The target is a leucine-rich repeat domain-containing protein from Eubacteriales.

Target sequence: VGRGVTSVYTHYNDELPFYGMTGVETVSFLGETPPSASYSWNNNIFDGMAGLKTVYVPKGAYKAYSDAYRENLPETVRIKETGGDDFIVVDGEVTGYTGDSTEVTIPEGITKIGTSAFKKSQIQKITIPAEVTEIGENAFQGSTALQEVVFSGKNNVAEIGSYAFSGCGELTGFSFG

Starting minibinder sequence: MIRLFEITYEKDDGTKARKTLEYDPETGEAVIDGGKVYKVKSPADNDDIKVVGAIAETREAKNVRVRPLR

Nothing here comes from an experiment: the structures and the effects on binding are all computational predictions.

Problem: Does T58->I, in the binder's helix, leave binding intact?

Solution: No, it is predicted to impair binding severely. T58 rests against target I160. Isoleucine keeps that contact, reaches target S162 and F165, and forms a backbone hydrogen bond with target Y163. However, binder A61 loses its own backbone bond to Y163, binder K62 leaves S162, and binder K36 loses its bond to target L171. The larger, nonpolar side chain seems to gain contacts at the expense of the surrounding fit.

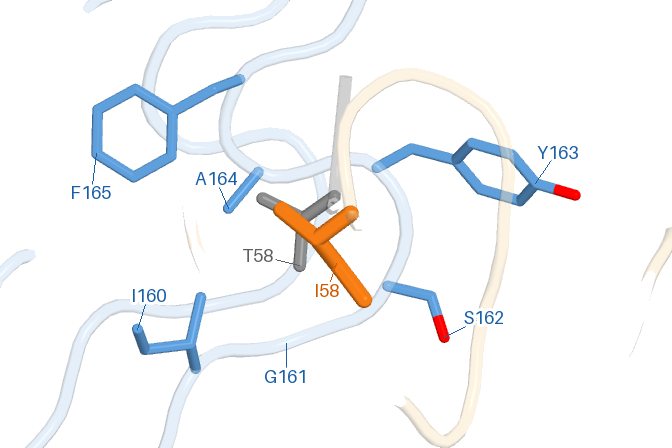
T58->I beside target residues I160 to F165, with the old side chain in gray, the new one in orange and the target's residues in blue. Each close-up shows one of several predicted models, with close polar atoms joined by dashes; the text counts only contacts that most of the models share.

Problem: Is binding impaired by P43->N, in a binder loop?

Solution: Yes, the prediction is weaker binding. P43 only grazes target F176, and asparagine makes no lasting contact. Nearby, binder K41 loses its backbone hydrogen bond with F176. Proline restricts the backbone, so it may help by holding the end of the preceding strand against the target.

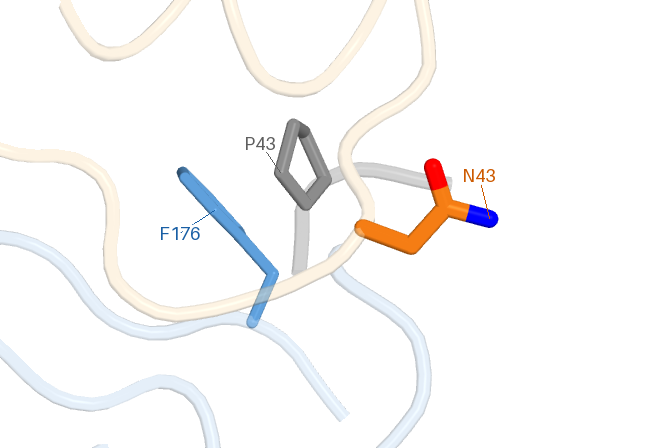
P43->N near target F176.

Problem: Is there any binding benefit from A56->L, in the binder's helix?

Solution: Yes, a predicted benefit. Alanine has no steady contact with the target, whereas leucine reaches the ring of target F174. Binder I55 also gains contact with target F151, and binder T58 settles against target A164 with a backbone hydrogen bond. Binder K36 and R59 lose hydrogen bonds to the backbone of target G169 and C168, respectively, but covering more of an aromatic ring with a hydrophobic side chain probably outweighs this. The mutant becomes the best design so far.

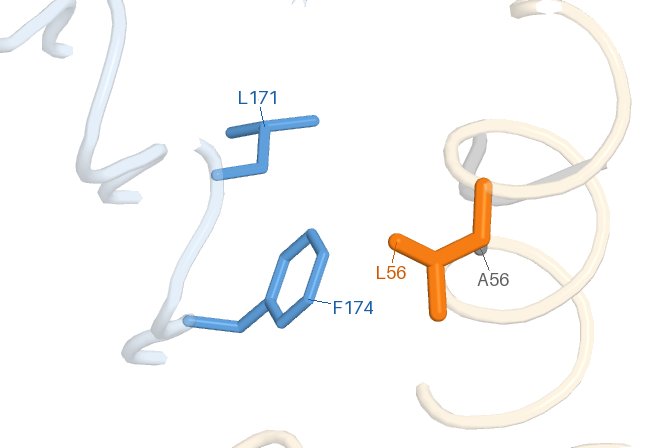
A56->L with target L171 and F174.

Problem: I'm worried R59->N, in the binder's helix, might wreck binding. Should I be?

Solution: Yes, binding is predicted to worsen sharply. R59 lies against target F165 and C168. The shorter asparagine gives these up for contact with target S166 and hydrogen bonds to S166 and G167. Binder T58 rearranges its hydrogen bonds and leaves target I160, while binder I55 leaves target F151. Arginine's long side chain can cover nonpolar surface, and the new polar contacts appear to be a poor substitute.

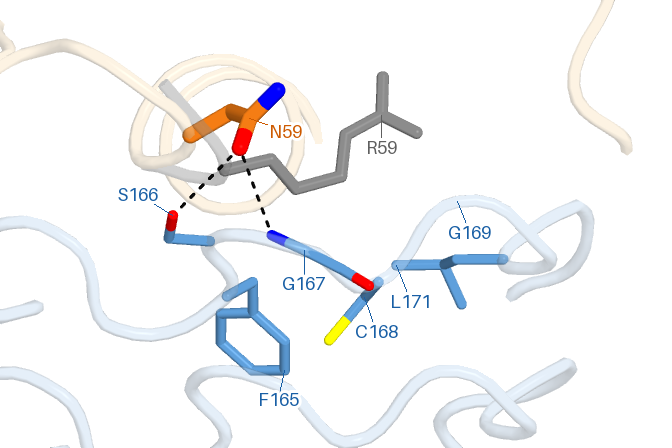
R59->N alongside target F165, S166, G167 and C168.

Problem: Is the effect of V52->F, in the binder's helix, on interface affinity enhancing, neutral or detrimental?

Solution: Strongly detrimental, by prediction. Phenylalanine touches target F174 and F176, just as valine does. The losses come elsewhere: binder K36 and Y38 lose their contacts with target L171, and binder K39 loses its backbone hydrogen bond with target T172. The ring is probably too large for the space and disturbs the binder's neighboring strand.

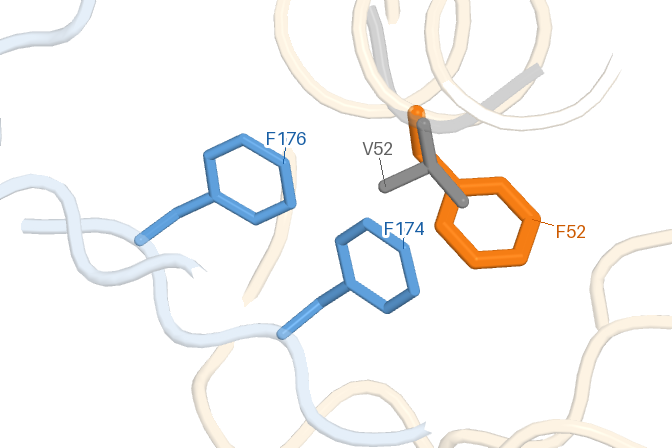
V52->F against target F174 and F176.

Problem: Following V52->I, how does the binder compare with the best design so far?

Solution: It is predicted to bind far worse. Isoleucine also sits against target F174 and F176, and no other contact changes, so the contacts do not explain the drop. Taken with the phenylalanine mutant, it suggests a snug site with little room for anything larger than valine.

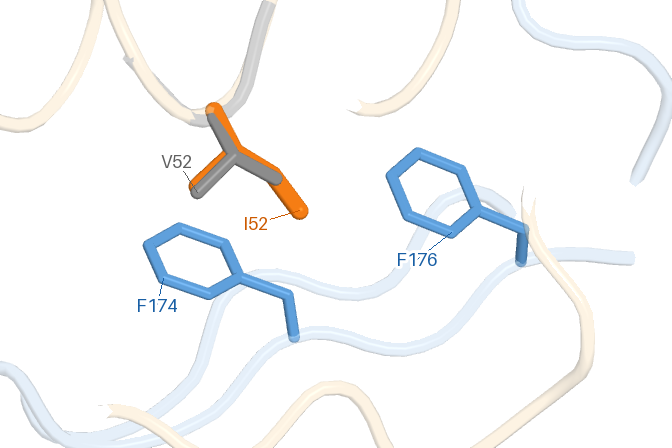
V52->I against target F174 and F176.

Problem: Does I55->V, in the binder's helix, leave binding intact?

Solution: Yes, predicted binding is essentially untouched. I55 nestles among target F151, F165 and F174. The shorter valine no longer reaches F151 but keeps the other rings, which seems to be enough. With nothing gained, I55 stays.

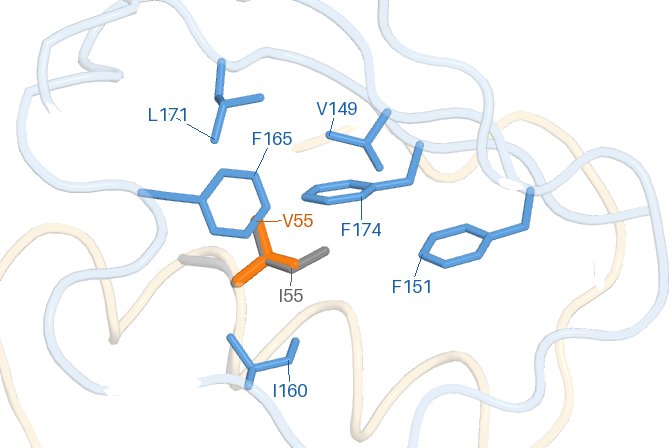
I55->V among target residues including F151, F165 and F174.

Problem: Is binding impaired by E57->M, in the binder's helix?

Solution: Not at all; predicted binding is enhanced. Neither glutamate nor methionine makes steady contact with the target, so the contacts offer no explanation. Removing a negative charge or altering the helix's stability could matter, but both are guesses. This mutant, carrying L56 and M57, is now the best design so far.

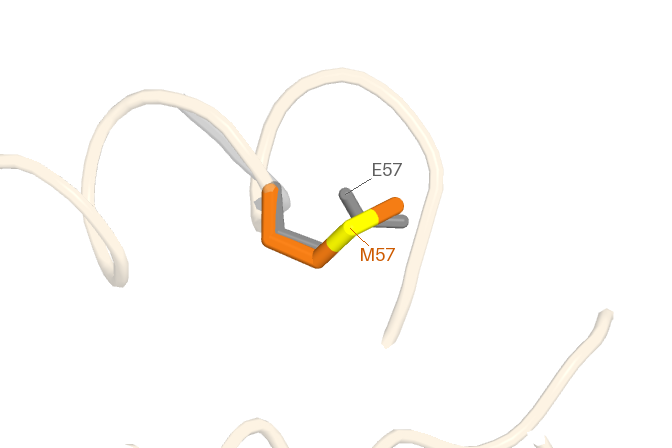
E57->M, with no target residue close enough to be drawn.

Problem: Is there any binding benefit from D48->K, in the binder's helix?

Solution: None. It is a predicted liability. D48 accepts a hydrogen bond from target N155 and leans on target F176, and lysine keeps only the F176 contact. Binder S42 gains a hydrogen bond to the backbone of F176, while binder Y38 loses touch with target F174. A short hydrogen bond acceptor likely suits N155 better than a long, positively charged side chain.

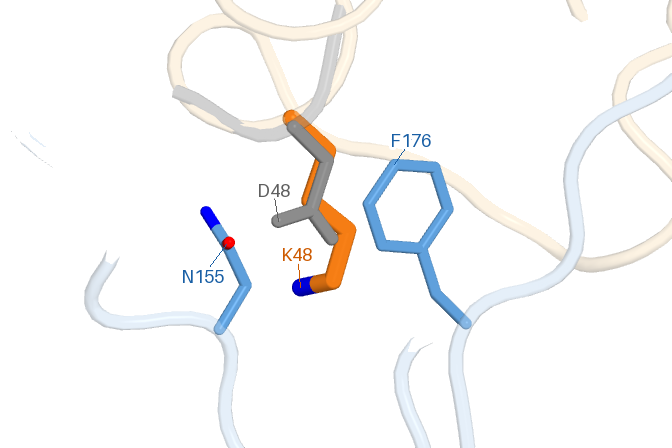
D48->K with target N155 and F176.

Problem: I'm worried S42->V, in a binder loop, might wreck binding. Should I be?

Solution: No, it seems to leave predicted binding alone. Serine and valine each just brush target F176. The position is probably too peripheral for extra hydrophobic surface to pay off, and S42 is kept.

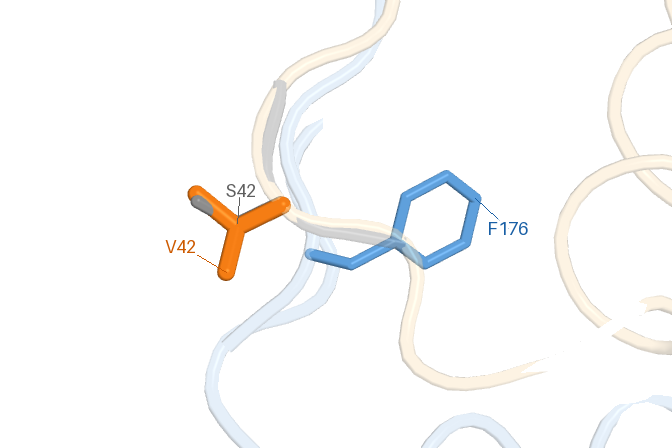
S42->V near target F176.

Problem: How would you classify the effect of V51->S, in the binder's helix, on affinity: enhancing, neutral or detrimental?

Solution: Neutral, according to the prediction. V51 touches target F151. Serine exchanges this for a hydrogen bond to target N155, and binder I55 picks up contact with target I160. The position lies where nonpolar and polar surfaces meet, which may be why either chemistry serves. V51 remains.

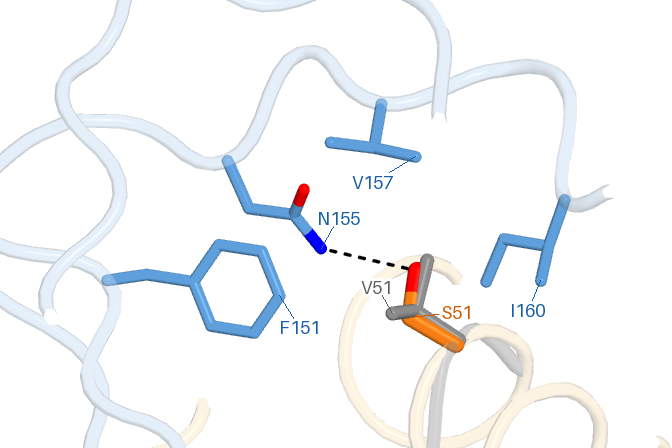
V51->S with target F151, N155, V157 and I160.

Problem: Following T58->I, this time with L56 and M57 present, how does the binder compare with the best design so far?

Solution: Its modelled binding is worse. T58 now fits against target I160, Y163 and A164, with backbone hydrogen bonds to A164 and F165. Isoleucine loses those bonds and touches target I160, S162 and F165 instead. Binder V40 replaces Y38 against target F174, and binder R59 gains a hydrogen bond to target C168. As in the starting design, binder A61 loses its backbone bond with Y163, again suggesting a disturbed fit along this target loop.

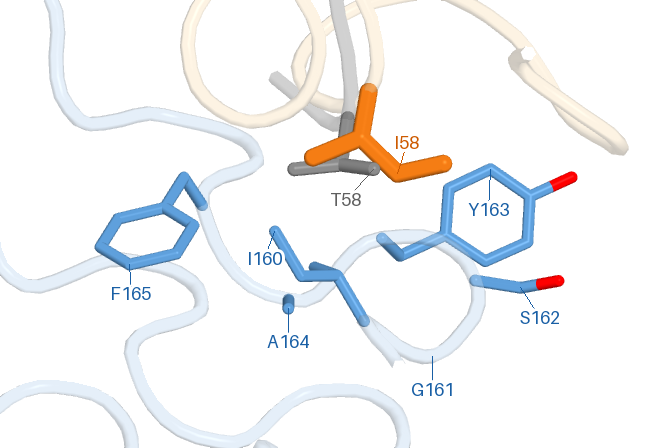
T58->I, in the design carrying L56 and M57, beside target residues I160 to F165.

Problem: Does D12->R, in a binder loop, leave binding intact?

Solution: Yes, predicted binding is about the same. D12 hydrogen bonds to target Y163, whereas arginine lies against it. Meanwhile, binder K41 gains a salt bridge with target E148 but loses its contact with target S175 and its backbone bond with target F176, and binder S42 takes over as partner to both. These exchanges appear to balance, and D12 stays.

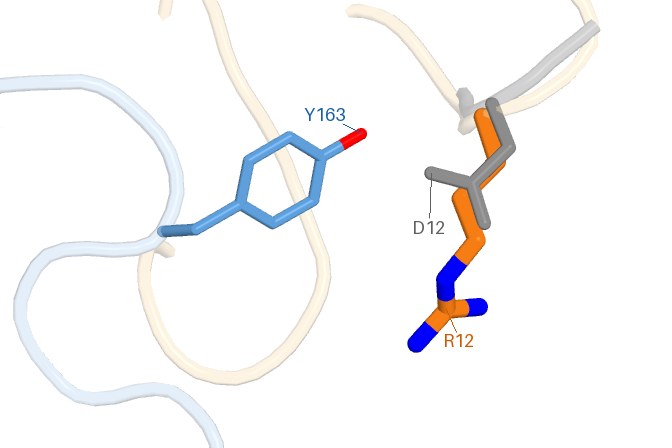
D12->R beside target Y163.

Problem: Is binding impaired by K41->Y, in the binder's fourth strand?

Solution: No, it is predicted to be preserved. K41 makes backbone hydrogen bonds with target F174 and F176 and touches target S175. Tyrosine does all the same things, as one might expect when strands pair through their backbones. The mutation is not carried forward.

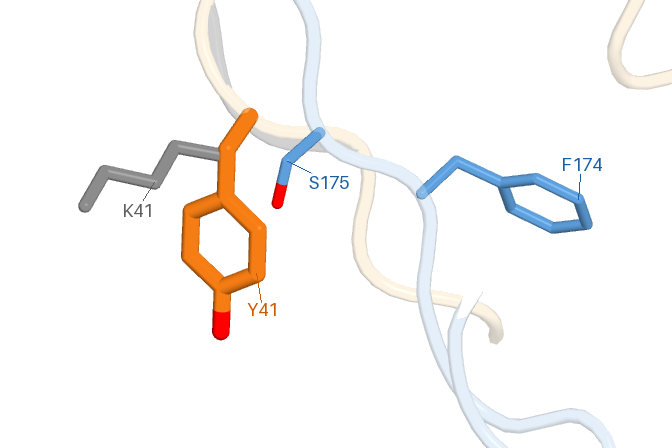
K41->Y next to target F174 and S175.

Problem: Is there any binding benefit from K41->D?

Solution: No benefit and no harm are predicted. Aspartate shortens the side chain and reverses its charge, yet the backbone bonds to target F174 and F176 persist, along with the contact with target S175. Lysine's positive charge seems dispensable, though the best design so far retains it.

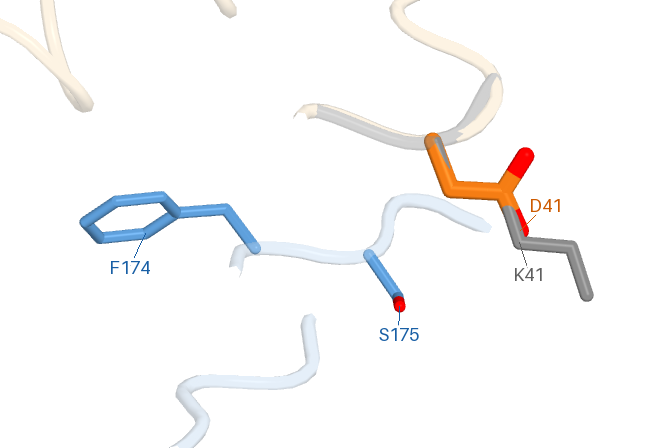
K41->D next to target F174 and S175.

Problem: I'm worried A54->E, in the binder's helix, might wreck binding. Should I be?

Solution: No, predicted binding hardly moves. Alanine only skims target I160, and so does glutamate. Burying a charge against isoleucine would normally be costly, so the carboxylate presumably stays in solvent. A54 is kept.

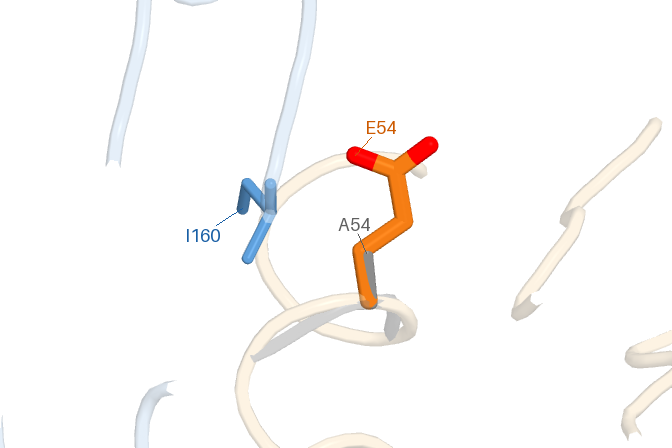
A54->E near target I160.

Problem: Is T58->M enhancing, neutral or detrimental for interface affinity?

Solution: It is predicted to be highly detrimental. Methionine keeps threonine's backbone hydrogen bonds with target A164 and F165, and still touches target I160. But it lies against target G161 and S162 in place of Y163 and A164. Since those bonds survive, backbone bonding cannot be the whole story at this position. Both isoleucine and methionine are larger than threonine, lack its hydroxyl and lose contact with Y163 and A164, so size, polarity or both may be responsible.

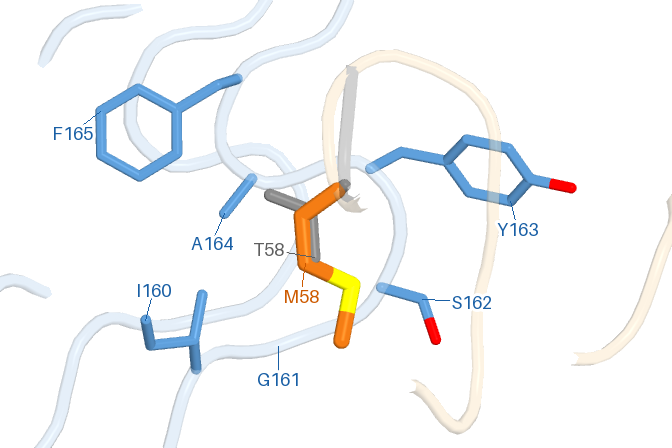
T58->M beside target residues I160 to F165.

Problem: Following K41->E, how does the binder compare with the best design so far?

Solution: It is predicted to bind comparably. Glutamate preserves the backbone bonds with target F174 and F176 and the contact with target S175. Lysine, tyrosine, aspartate and glutamate all fare alike, supporting the idea that this position contributes mainly its backbone. K41 stays.

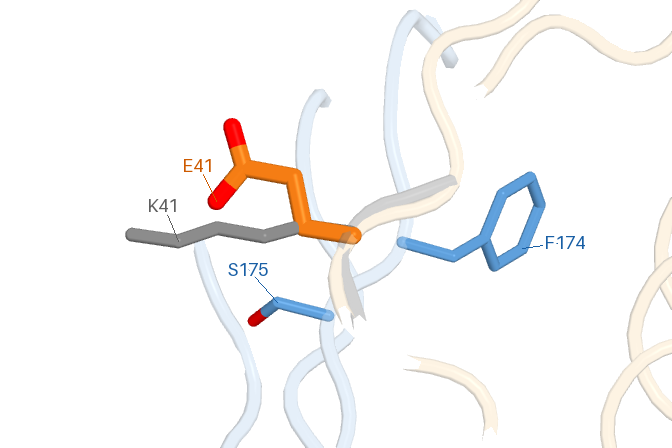
K41->E next to target F174 and S175.

The best design overall carries A56->L and E57->M. It is predicted to bind far better than the starting design, and its interface is modelled with confidence.

Final sequence: MIRLFEITYEKDDGTKARKTLEYDPETGEAVIDGGKVYKVKSPADNDDIKVVGAILMTREAKNVRVRPLR

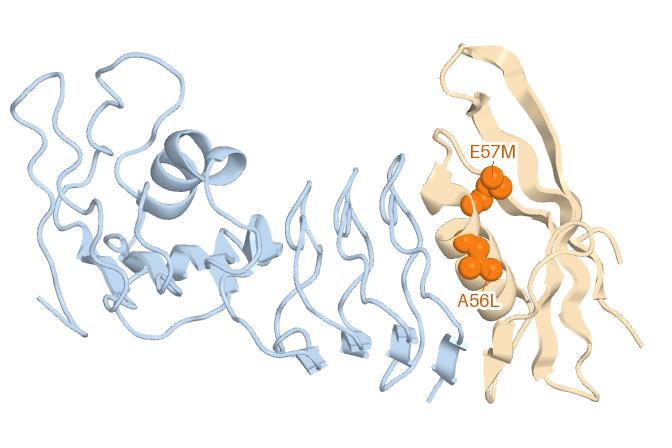
The final complex, with the target in pale blue, the binder in pale orange and the changed side chains, L56 and M57, as orange spheres.

What does this target want from a binder? The predictions favor a strand that pairs with the target's last strand, together with a helix that covers the aromatic residues beside it. Binder K39 and K41 supply backbone hydrogen bonds to target T172, F174 and F176, with binder Y38 and V40 adding side-chain contacts. Position 41 accepts either charge or an aromatic ring. Just beyond the strand, position 42 takes serine or valine, while proline is favored over asparagine at 43.

On the binder's helix, the predictions favor hydrophobic side chains of carefully matched size: valine at 52 against target F174 and F176, isoleucine or valine at 55 against F165 and F174, and leucine at 56 to reach F174. They also favor aspartate at 48 for target N155, the small, polar threonine at 58 along the target loop from I160 to F165, and the long arginine at 59 across target F165 and C168. Methionine is preferred to glutamate at 57, for reasons that remain unclear. Binder positions 12, 51 and 54 tolerate the changes tried.

The changes to avoid, by these predictions, are enlarging binder residue 52, putting a larger nonpolar side chain at 58, swapping aspartate for lysine at 48, and trading the reach of R59 for a short polar side chain. Added bulk is favored at 56, where a small residue falls short of the target, and disfavored at 52 and 58, where the fit already appears close.